The starting design was a 118-residue nanobody directed at a DUF1579 domain-containing protein from Actinomycetes, possibly represented here by just one of its domains.

Target: MDDELRRLDRLTGTWKVTGGVTGTTTYEWLDGGHFLVQRGVLDHDGHRVSMTEIIGRDHPFGEEPGTEIKARAYDADGNTLDYVYELDGDTLTIWGGFKGSPGYFRGTFDATGDRLTGDWVYPGGGYHAEMERIA

Starting nanobody: QVQLQESGGGLVQPGGSLRLSCIASGRISDSLIVGWFRQVPGKERTFVSGIAWKDGSTYYVNSVKGRFTISRDRAKNTVYLQMNSLKPEDTAVYYCAAGRLFSSDFYWGQGTQVTVSS

Predicted complex (target, then binder):
């Protein structure tokens, strides 16, 4: 189906991350196919942080499901971080907190689908990130 | 805890202007972005504009750049949205909001209706 959430299947697998952060991350679907889970360990300037992120649409029990693809990440420092995902063709945008946020990632899959290159941008900073599928 | 109250909404013809105000009660932390979302019935709230409380940096969605201007008065705990060259597609309930980057936990006002119609 041509569902935007389903098209995030492009992320599944294990990726080597380089650039402004380094490490590995893995994406896989939870049973039922409604939530994509990222588990990663990334090093930023010598600070190693592991994290788990759950990505999908909100569906409060007994209510209509939301339309946005939302995510919450939980890291080893105890932070909870919220995101909104958008995938338009080969361009992945991950908004920090809310759609249109001044903090976001934007990257593009290459023709193989095995390389994703982009940047995090936010007030006062940012960094380049490259991801290469290794499994 | 921050409480937000909007004012300044109304009915205006295309090409007209309105100025929205948002008065905050309580302390606004320097880590907050304060700004505006809007909502059309049946759709989710969408970001319009924000101002970082610490340094006054401003942010706009592309559809309002050049037409809307956000500003703040730290002494009055107030954020303003000057809306010029209004179009029918700007019709919405406008909500003042305060929150942090990478968080969806926002403080919200009750909203003020802006209607752009001939």
């Amino acid at each position: 189906m041509d569902d935007e959430l389903r098209r995030l299947d492009r992320l599944t697998g294990t990726w080597k991350v380089t650039g402004g952060v380094t490490g590995t991350t893995t994406y896989e679907w939870l049973d039922g196919g409604h939530f994509l889970v990222q588990r990663g360990v990334l090093d930023h300037d010598g600070h190693r942080v592991s994290m788990t992120e759950i990505i999908g649409r909100d569906h409060p029990f007994g209510e209509e499901p939301g339309t946005e693809i939302k995510a919450r990440a939980y890291d080893a420092d105890g932070n909870t971080l919220d995101y909104v995902y958008e995938l338009d063709g080969d361009t992945l945008t991950i908004w920090g907190g809310f759609k249109g946020s001044p903090g976001y990632f934007r990257g593009t899959f290459d023709a193989t689908g095995d390389r994703l290159t982009g940047d995090w941008v936010y007030p006062g900073g940012g960094y380049h990130a490259e991801m290469e599928r290794i499994a | 805890q921050v409480q937000l109250q909007e004012s300044g909404g109304g009915l205006v013809q295309p090409g007209g202007s309105l100025r929205l105000s948002c008065i905050a009660s309580g302390r606004i932390s320097d880590s907050l972005i304060v700004g505006w979302f809007r909502q059309v019935p049946g759709k989710e709230r969408t970001f319009v504009s924000g101002i970082a409380w610490k340094d006054g940096s401003t942010y706009y969605v592309n559809s309002v750049k050049g037409r809307f201007t956000i500003s703040r008065d730290r002494a009055k705990n107030t954020v303003y949205l000057q809306m010029n060259s209004l179009k029918p597609e700007d019709t919405a309930v406008y909500y003042c909001a305060a929150g942090r980057l990478f968080s969806s936990d926002f403080y919200w006002g009750q909203g003020t209706q802006v209607t752009v119609s001939s």

All structures and binding outcomes described here were predicted by computer, and none was measured. Numbering is sequential along each chain, not by an antibody scheme.

The nanobody sat with its CDR3 against the target's strands. Its F102 rested on target L81, Y83, G96 and W120, and both F102 and S104 hydrogen-bonded to target D82. Binder Y59 and L101 lay against the target loop prolines P102 and P123, while binder F37, F47 and F106 gathered around target F98. Framework residue E44 hydrogen-bonded to target T67, close to the like-charged E68.

Substitutions always refer to the binder. Each round was compared with the reference, the best design up to then.

## Round 1: positions 32 and 33

L32->E + I33->F altered CDR1, where L32 had no stable contact and I33 only grazed target P102. Predicted binding was improved, and the variant became the reference. F33 packed against target F98 and P102, while E32 made no stable contact. Binder L101 also reached F98, and S104 traded its hydrogen bonds to target D82 for bonds to T80. The larger ring plausibly filled space beside the target loop, although the two substitutions were not tested apart.

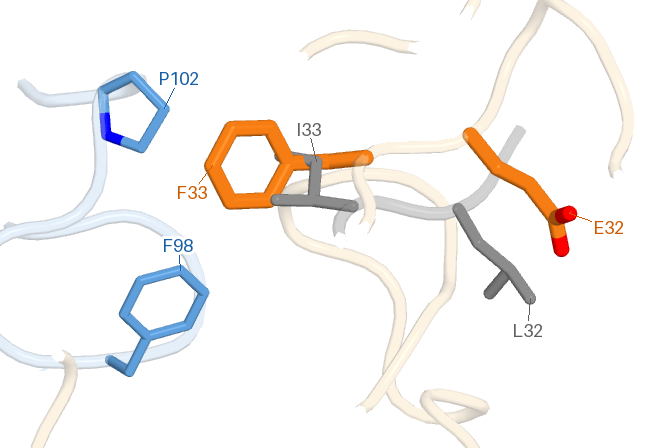
L32->E + I33->F near target F98 and P102, with old side chains in gray, new ones in orange and target residues in blue. Throughout, dashed lines are the polar contacts of just the one model drawn; only those that persist from model to model count as bonds in the text.

## Round 2: positions 102 and 106

F102->M + F106->V replaced two CDR3 rings. F102 had paired its backbone with target D82 and packed on Y83, G96, G103, W120 and Y122; F106 had rested on target F98. Predicted affinity fell sharply. M102 kept the backbone bond but lost the target's aromatic residues. V106 still touched F98, but the pose shifted and binder F33 and F47 left it. A flexible chain may have been a poor substitute for a flat ring.

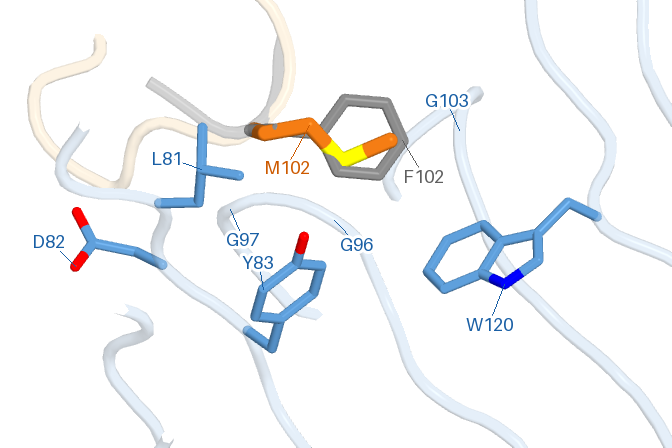
F102->M beside target Y83, G96, G103 and W120.

## Round 3: position 101

L101->T changed the CDR3 leucine lying against target F98, P102 and P123. It was predicted to be highly damaging. Threonine merely brushed target G96 and residues S101 to G103, and binder Y59 lost P123. The shorter, more polar side chain probably could not bridge these nonpolar surfaces.

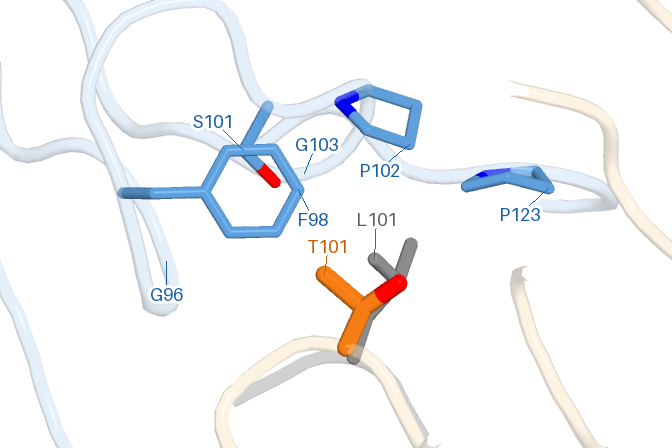
L101->T with target F98, P102 and P123.

## Round 4: positions 101 and 106

L101->D + F106->L changed the same leucine and the ring beside target F98. The pair was computed to be strongly unfavorable. No reliable binding pose emerged, so contacts could not be assigned. Burying a carboxylate among prolines and a phenyl ring would be costly, a possible cause consistent with round 3.

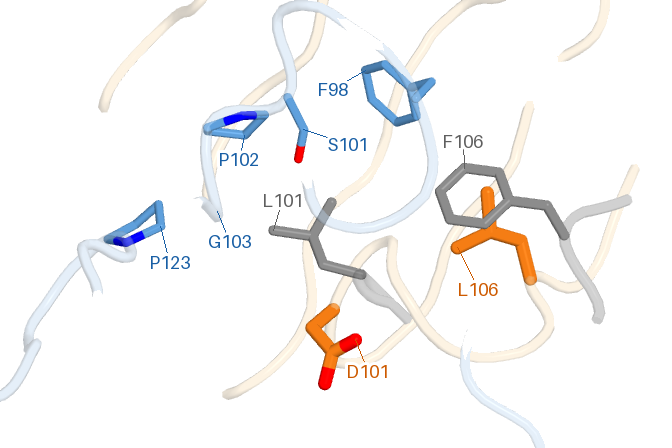
L101->D + F106->L near target F98, P102 and P123.

## Round 5: positions 59 and 103

In Y59->K + S103->G, the CDR2 tyrosine had packed on target P102 and P123, and the CDR3 serine had lightly touched target T80 to D82. Predicted binding was greatly reduced. K59 retained only P102, and binder S104 lost its backbone pairing with T80. Either the loss of a ring against proline or a looser CDR3 could have been responsible.

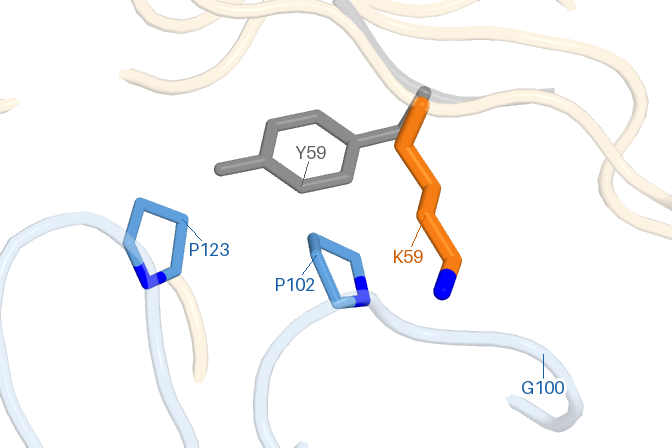
Y59->K near target G100, P102 and P123.

## Round 6: positions 59 and 102

Y59->W + F102->L enlarged the ring on the target prolines and replaced the one on the target strands. Predicted affinity dropped steeply. W59 touched both prolines, but L102 lost target G103, W120 and Y122, keeping Y83, G96 and the D82 bond. Leucine appeared unable to cover the whole site, though tryptophan may also have fitted poorly.

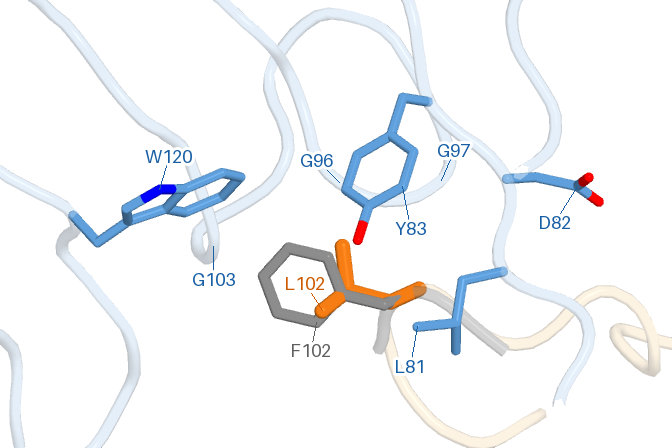
F102->L beside target Y83, G96, G103 and W120.

## Round 7: positions 102 and 106

F102->I + F106->D again exchanged the rings on the target strands and target F98. This combination was predicted to be severely damaging. In a shifted pose, I102 reached target G103, W120 and Y122 but left G96, and its backbone bonded to Y83 instead of D82. D106 had no lasting contact. Isoleucine seemed to cover only part of the site, and aspartate offered little to a phenyl ring.

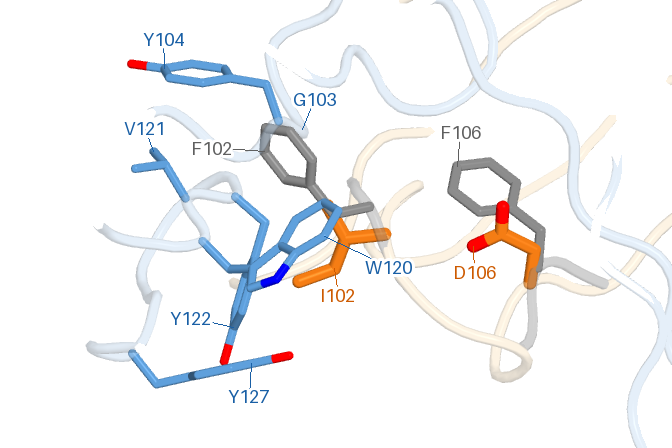
F102->I + F106->D near target G103, W120 and Y122, with the old binder laid onto the new pose.

## Round 8: positions 59 and 102

Y59->M + F102->Q removed the rings facing the target prolines and strands. The result was computed to be very unfavorable. M59 still met both prolines, whereas Q102 lost target G103, W120 and Y122. The pose moved, drawing binder F33 and F47 off target F98. A new salt bridge from binder E44 to target K99 apparently did not compensate for the lost packing.

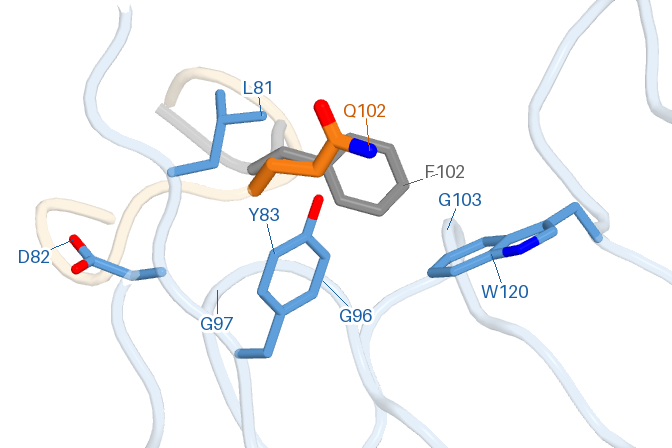
F102->Q beside target D82, Y83, G96 and W120.

## Round 9: positions 104 and 106

S104->F + F106->K changed a CDR3 serine hydrogen-bonded to target T80 and the ring on target F98. Predicted affinity rose, making this the new reference. F104 packed on target K70, D82, Y83 and G97, and its backbone bonded to D82. K106 stayed against F98, so that contact did not require a ring. The broader surface covered by F104 may have outweighed the lost serine bonds, though lysine's share was unknown.

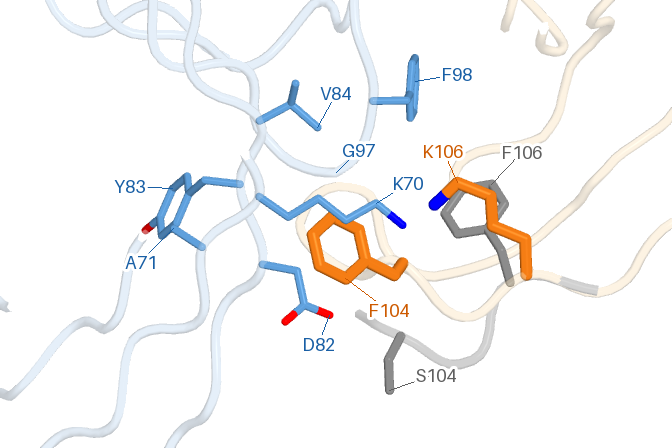
S104->F + F106->K near target K70, D82, Y83, G97 and F98, with the old binder laid onto the new pose.

## Round 10: positions 52 and 104

A52->D + F104->S replaced a CDR2 alanine on target P123 and the ring on target K70, D82, Y83 and G97. Predicted binding was reduced. D52 made only glancing contact with P123, and S104 returned to target T80. Both substitutions gave up nonpolar packing, so either could have contributed.

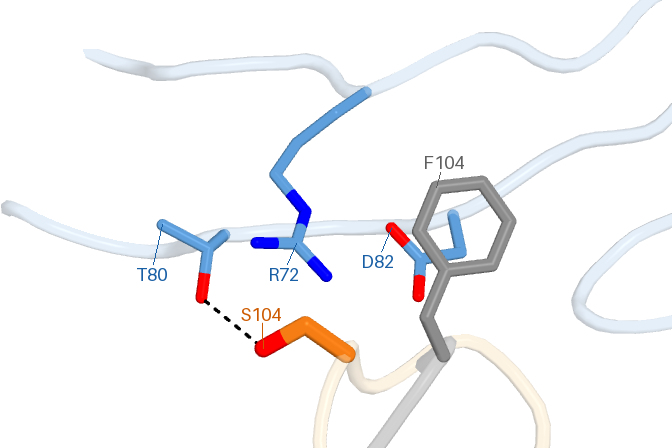
F104->S near target R72, T80 and D82, with the old binder laid onto the new pose.

## Round 11: positions 59 and 106

Y59->M + K106->V altered the residues resting on the target prolines and target F98, respectively. Predicted affinity fell a long way. Both new side chains kept those partners, but binder F47 and L101 lost F98, and A52 lost P123. The cost may have lain in this looser surrounding packing, despite a salt bridge gained between binder E44 and target K99.

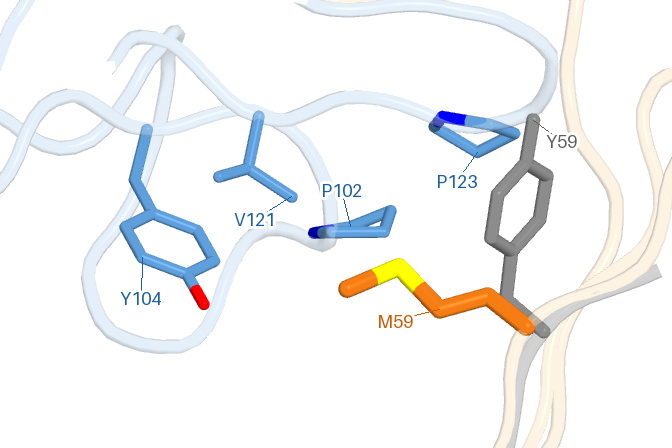
Y59->M near target P102 and P123, with the old binder laid onto the new pose.

## Round 12: position 52

A52->M lengthened the side chain touching target P123. It was predicted to be advantageous and was carried forward into the reference. M52 packed on the same proline, and binder D105 came near the like-charged target D82. Methionine may have covered the proline more fully, but the contacts alone did not explain the gain.

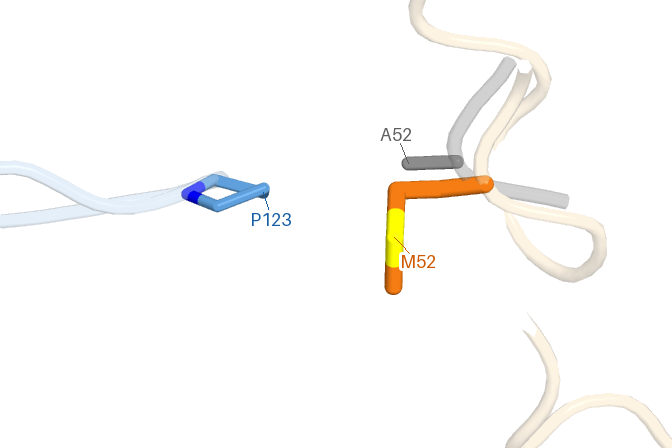
A52->M beside target P123.

## Round 13: positions 101 and 104

L101->R + F104->V replaced the leucine on target F98, P102 and P123 and the ring beside target Y83 and G97. Predicted binding was drastically reduced, and the complex could not be modelled with confidence. As in round 4, a charge at 101 probably suited its nonpolar surroundings poorly, and the smaller valine may have added to the loss.

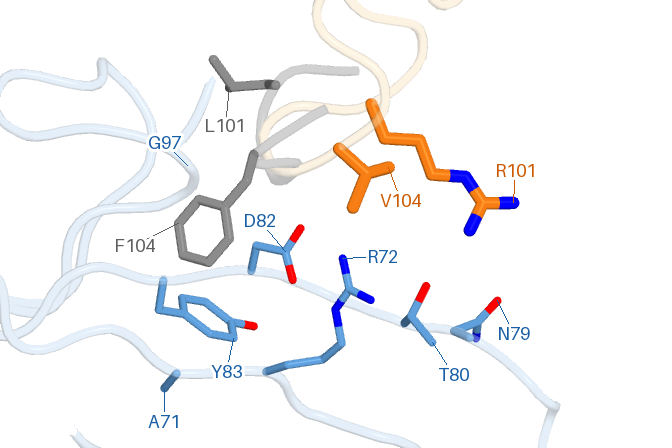
L101->R + F104->V near target D82, Y83 and G97, with the variant laid onto the earlier design's pose.

## Round 14: position 59

Y59->M, this time alone, replaced the tyrosine on target P102 and P123. It was computed to be strongly unfavorable. M59 touched only P102. Aromatic faces stack well against proline, and methionine presumably made a poorer fit even when it reached both prolines. This substitution could therefore account for much of the loss in rounds 8 and 11.

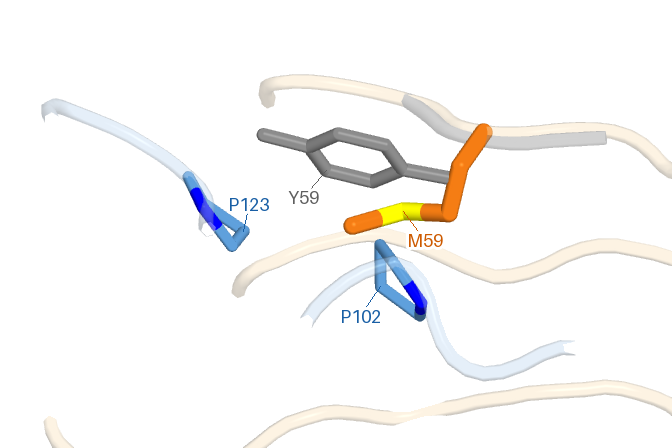
Y59->M beside target P102 and P123.

## Round 15: positions 59 and 101

Y59->N + L101->I changed two residues that shared the target prolines, the leucine also touching target F98. Predicted affinity fell. N59 lost P123 but hydrogen-bonded to the backbone of target G100, while I101 kept both prolines and lost F98. The new bond and retained nonpolar character may explain why the decline was smaller than with other replacements at these positions.

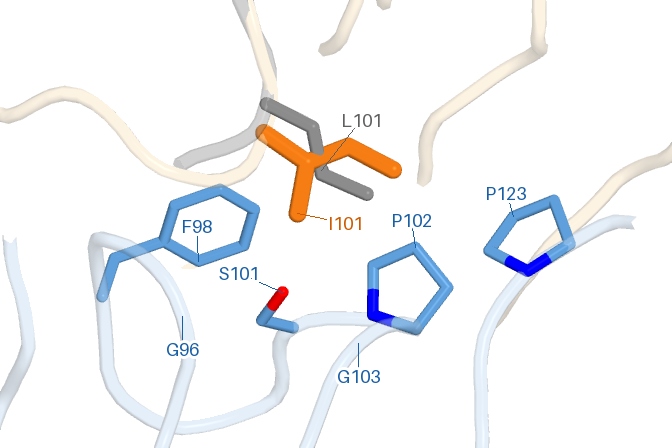
L101->I with target F98, P102 and P123.

## Round 16: position 104

F104->S by itself removed the ring from target K70, D82, Y83 and G97. The reversion was predicted to be damaging. Serine again bonded to target T80, and binder F102 lost target L81. This isolated comparison suggested that the ring's packing was worth more than serine's hydrogen bonds, supporting a role for F104 in round 9.

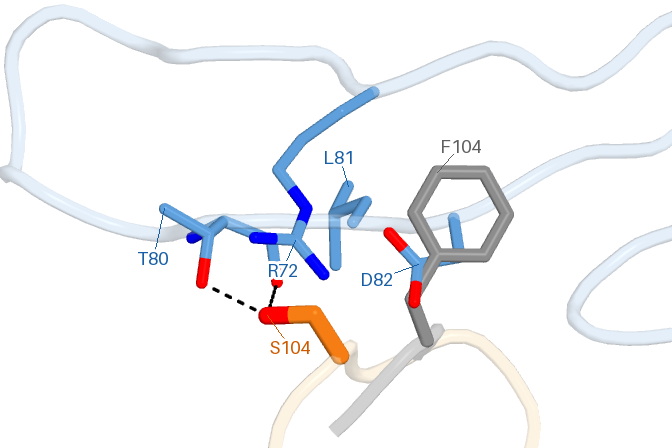
F104->S near target T80, L81 and D82, with the old binder laid onto the new pose.

## The resulting design

The best design came from round 12 and carried L32->E + I33->F + A52->M + S104->F + F106->K. Its predicted binding was greatly improved over the start. The interface was modelled with confidence and included a salt bridge from binder D105 to target R72.

Final nanobody: QVQLQESGGGLVQPGGSLRLSCIASGRISDSEFVGWFRQVPGKERTFVSGIMWKDGSTYYVNSVKGRFTISRDRAKNTVYLQMNSLKPEDTAVYYCAAGRLFSFDKYWGQGTQVTVSS

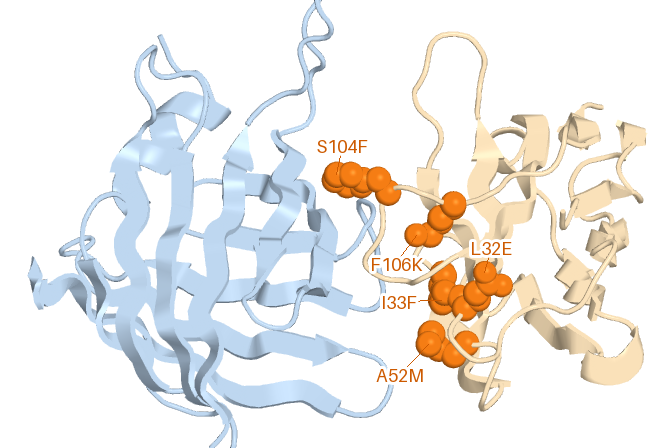
The whole final complex, with the target in pale blue, the binder in pale orange and side chains that differ from the start as orange spheres.

## What this target wants from a binder

The predictions favored broad nonpolar packing, with CDR3 backbone hydrogen bonds to target D82. On the strands they favored phenylalanine at binder 102, covering target G96 and G103 and meeting Y83, W120 and Y122, although that position was never changed alone. A second phenylalanine at 104 suited the adjacent surface by target K70, Y83 and G97.

Around target F98, P102 and P123, they favored leucine at binder 101, tyrosine at 59 and methionine at 52. Phenylalanine at 33 and lysine at 106 joined framework F37 and F47 around F98, though neither was shown to help on its own.

The predictions argued against short polar or charged residues at 101, nonaromatic residues at 102, serine at 104, and replacing Y59, even with tryptophan alongside another change. Variants that gained a hydrogen bond or salt bridge while surrendering this packing were consistently predicted to bind less well.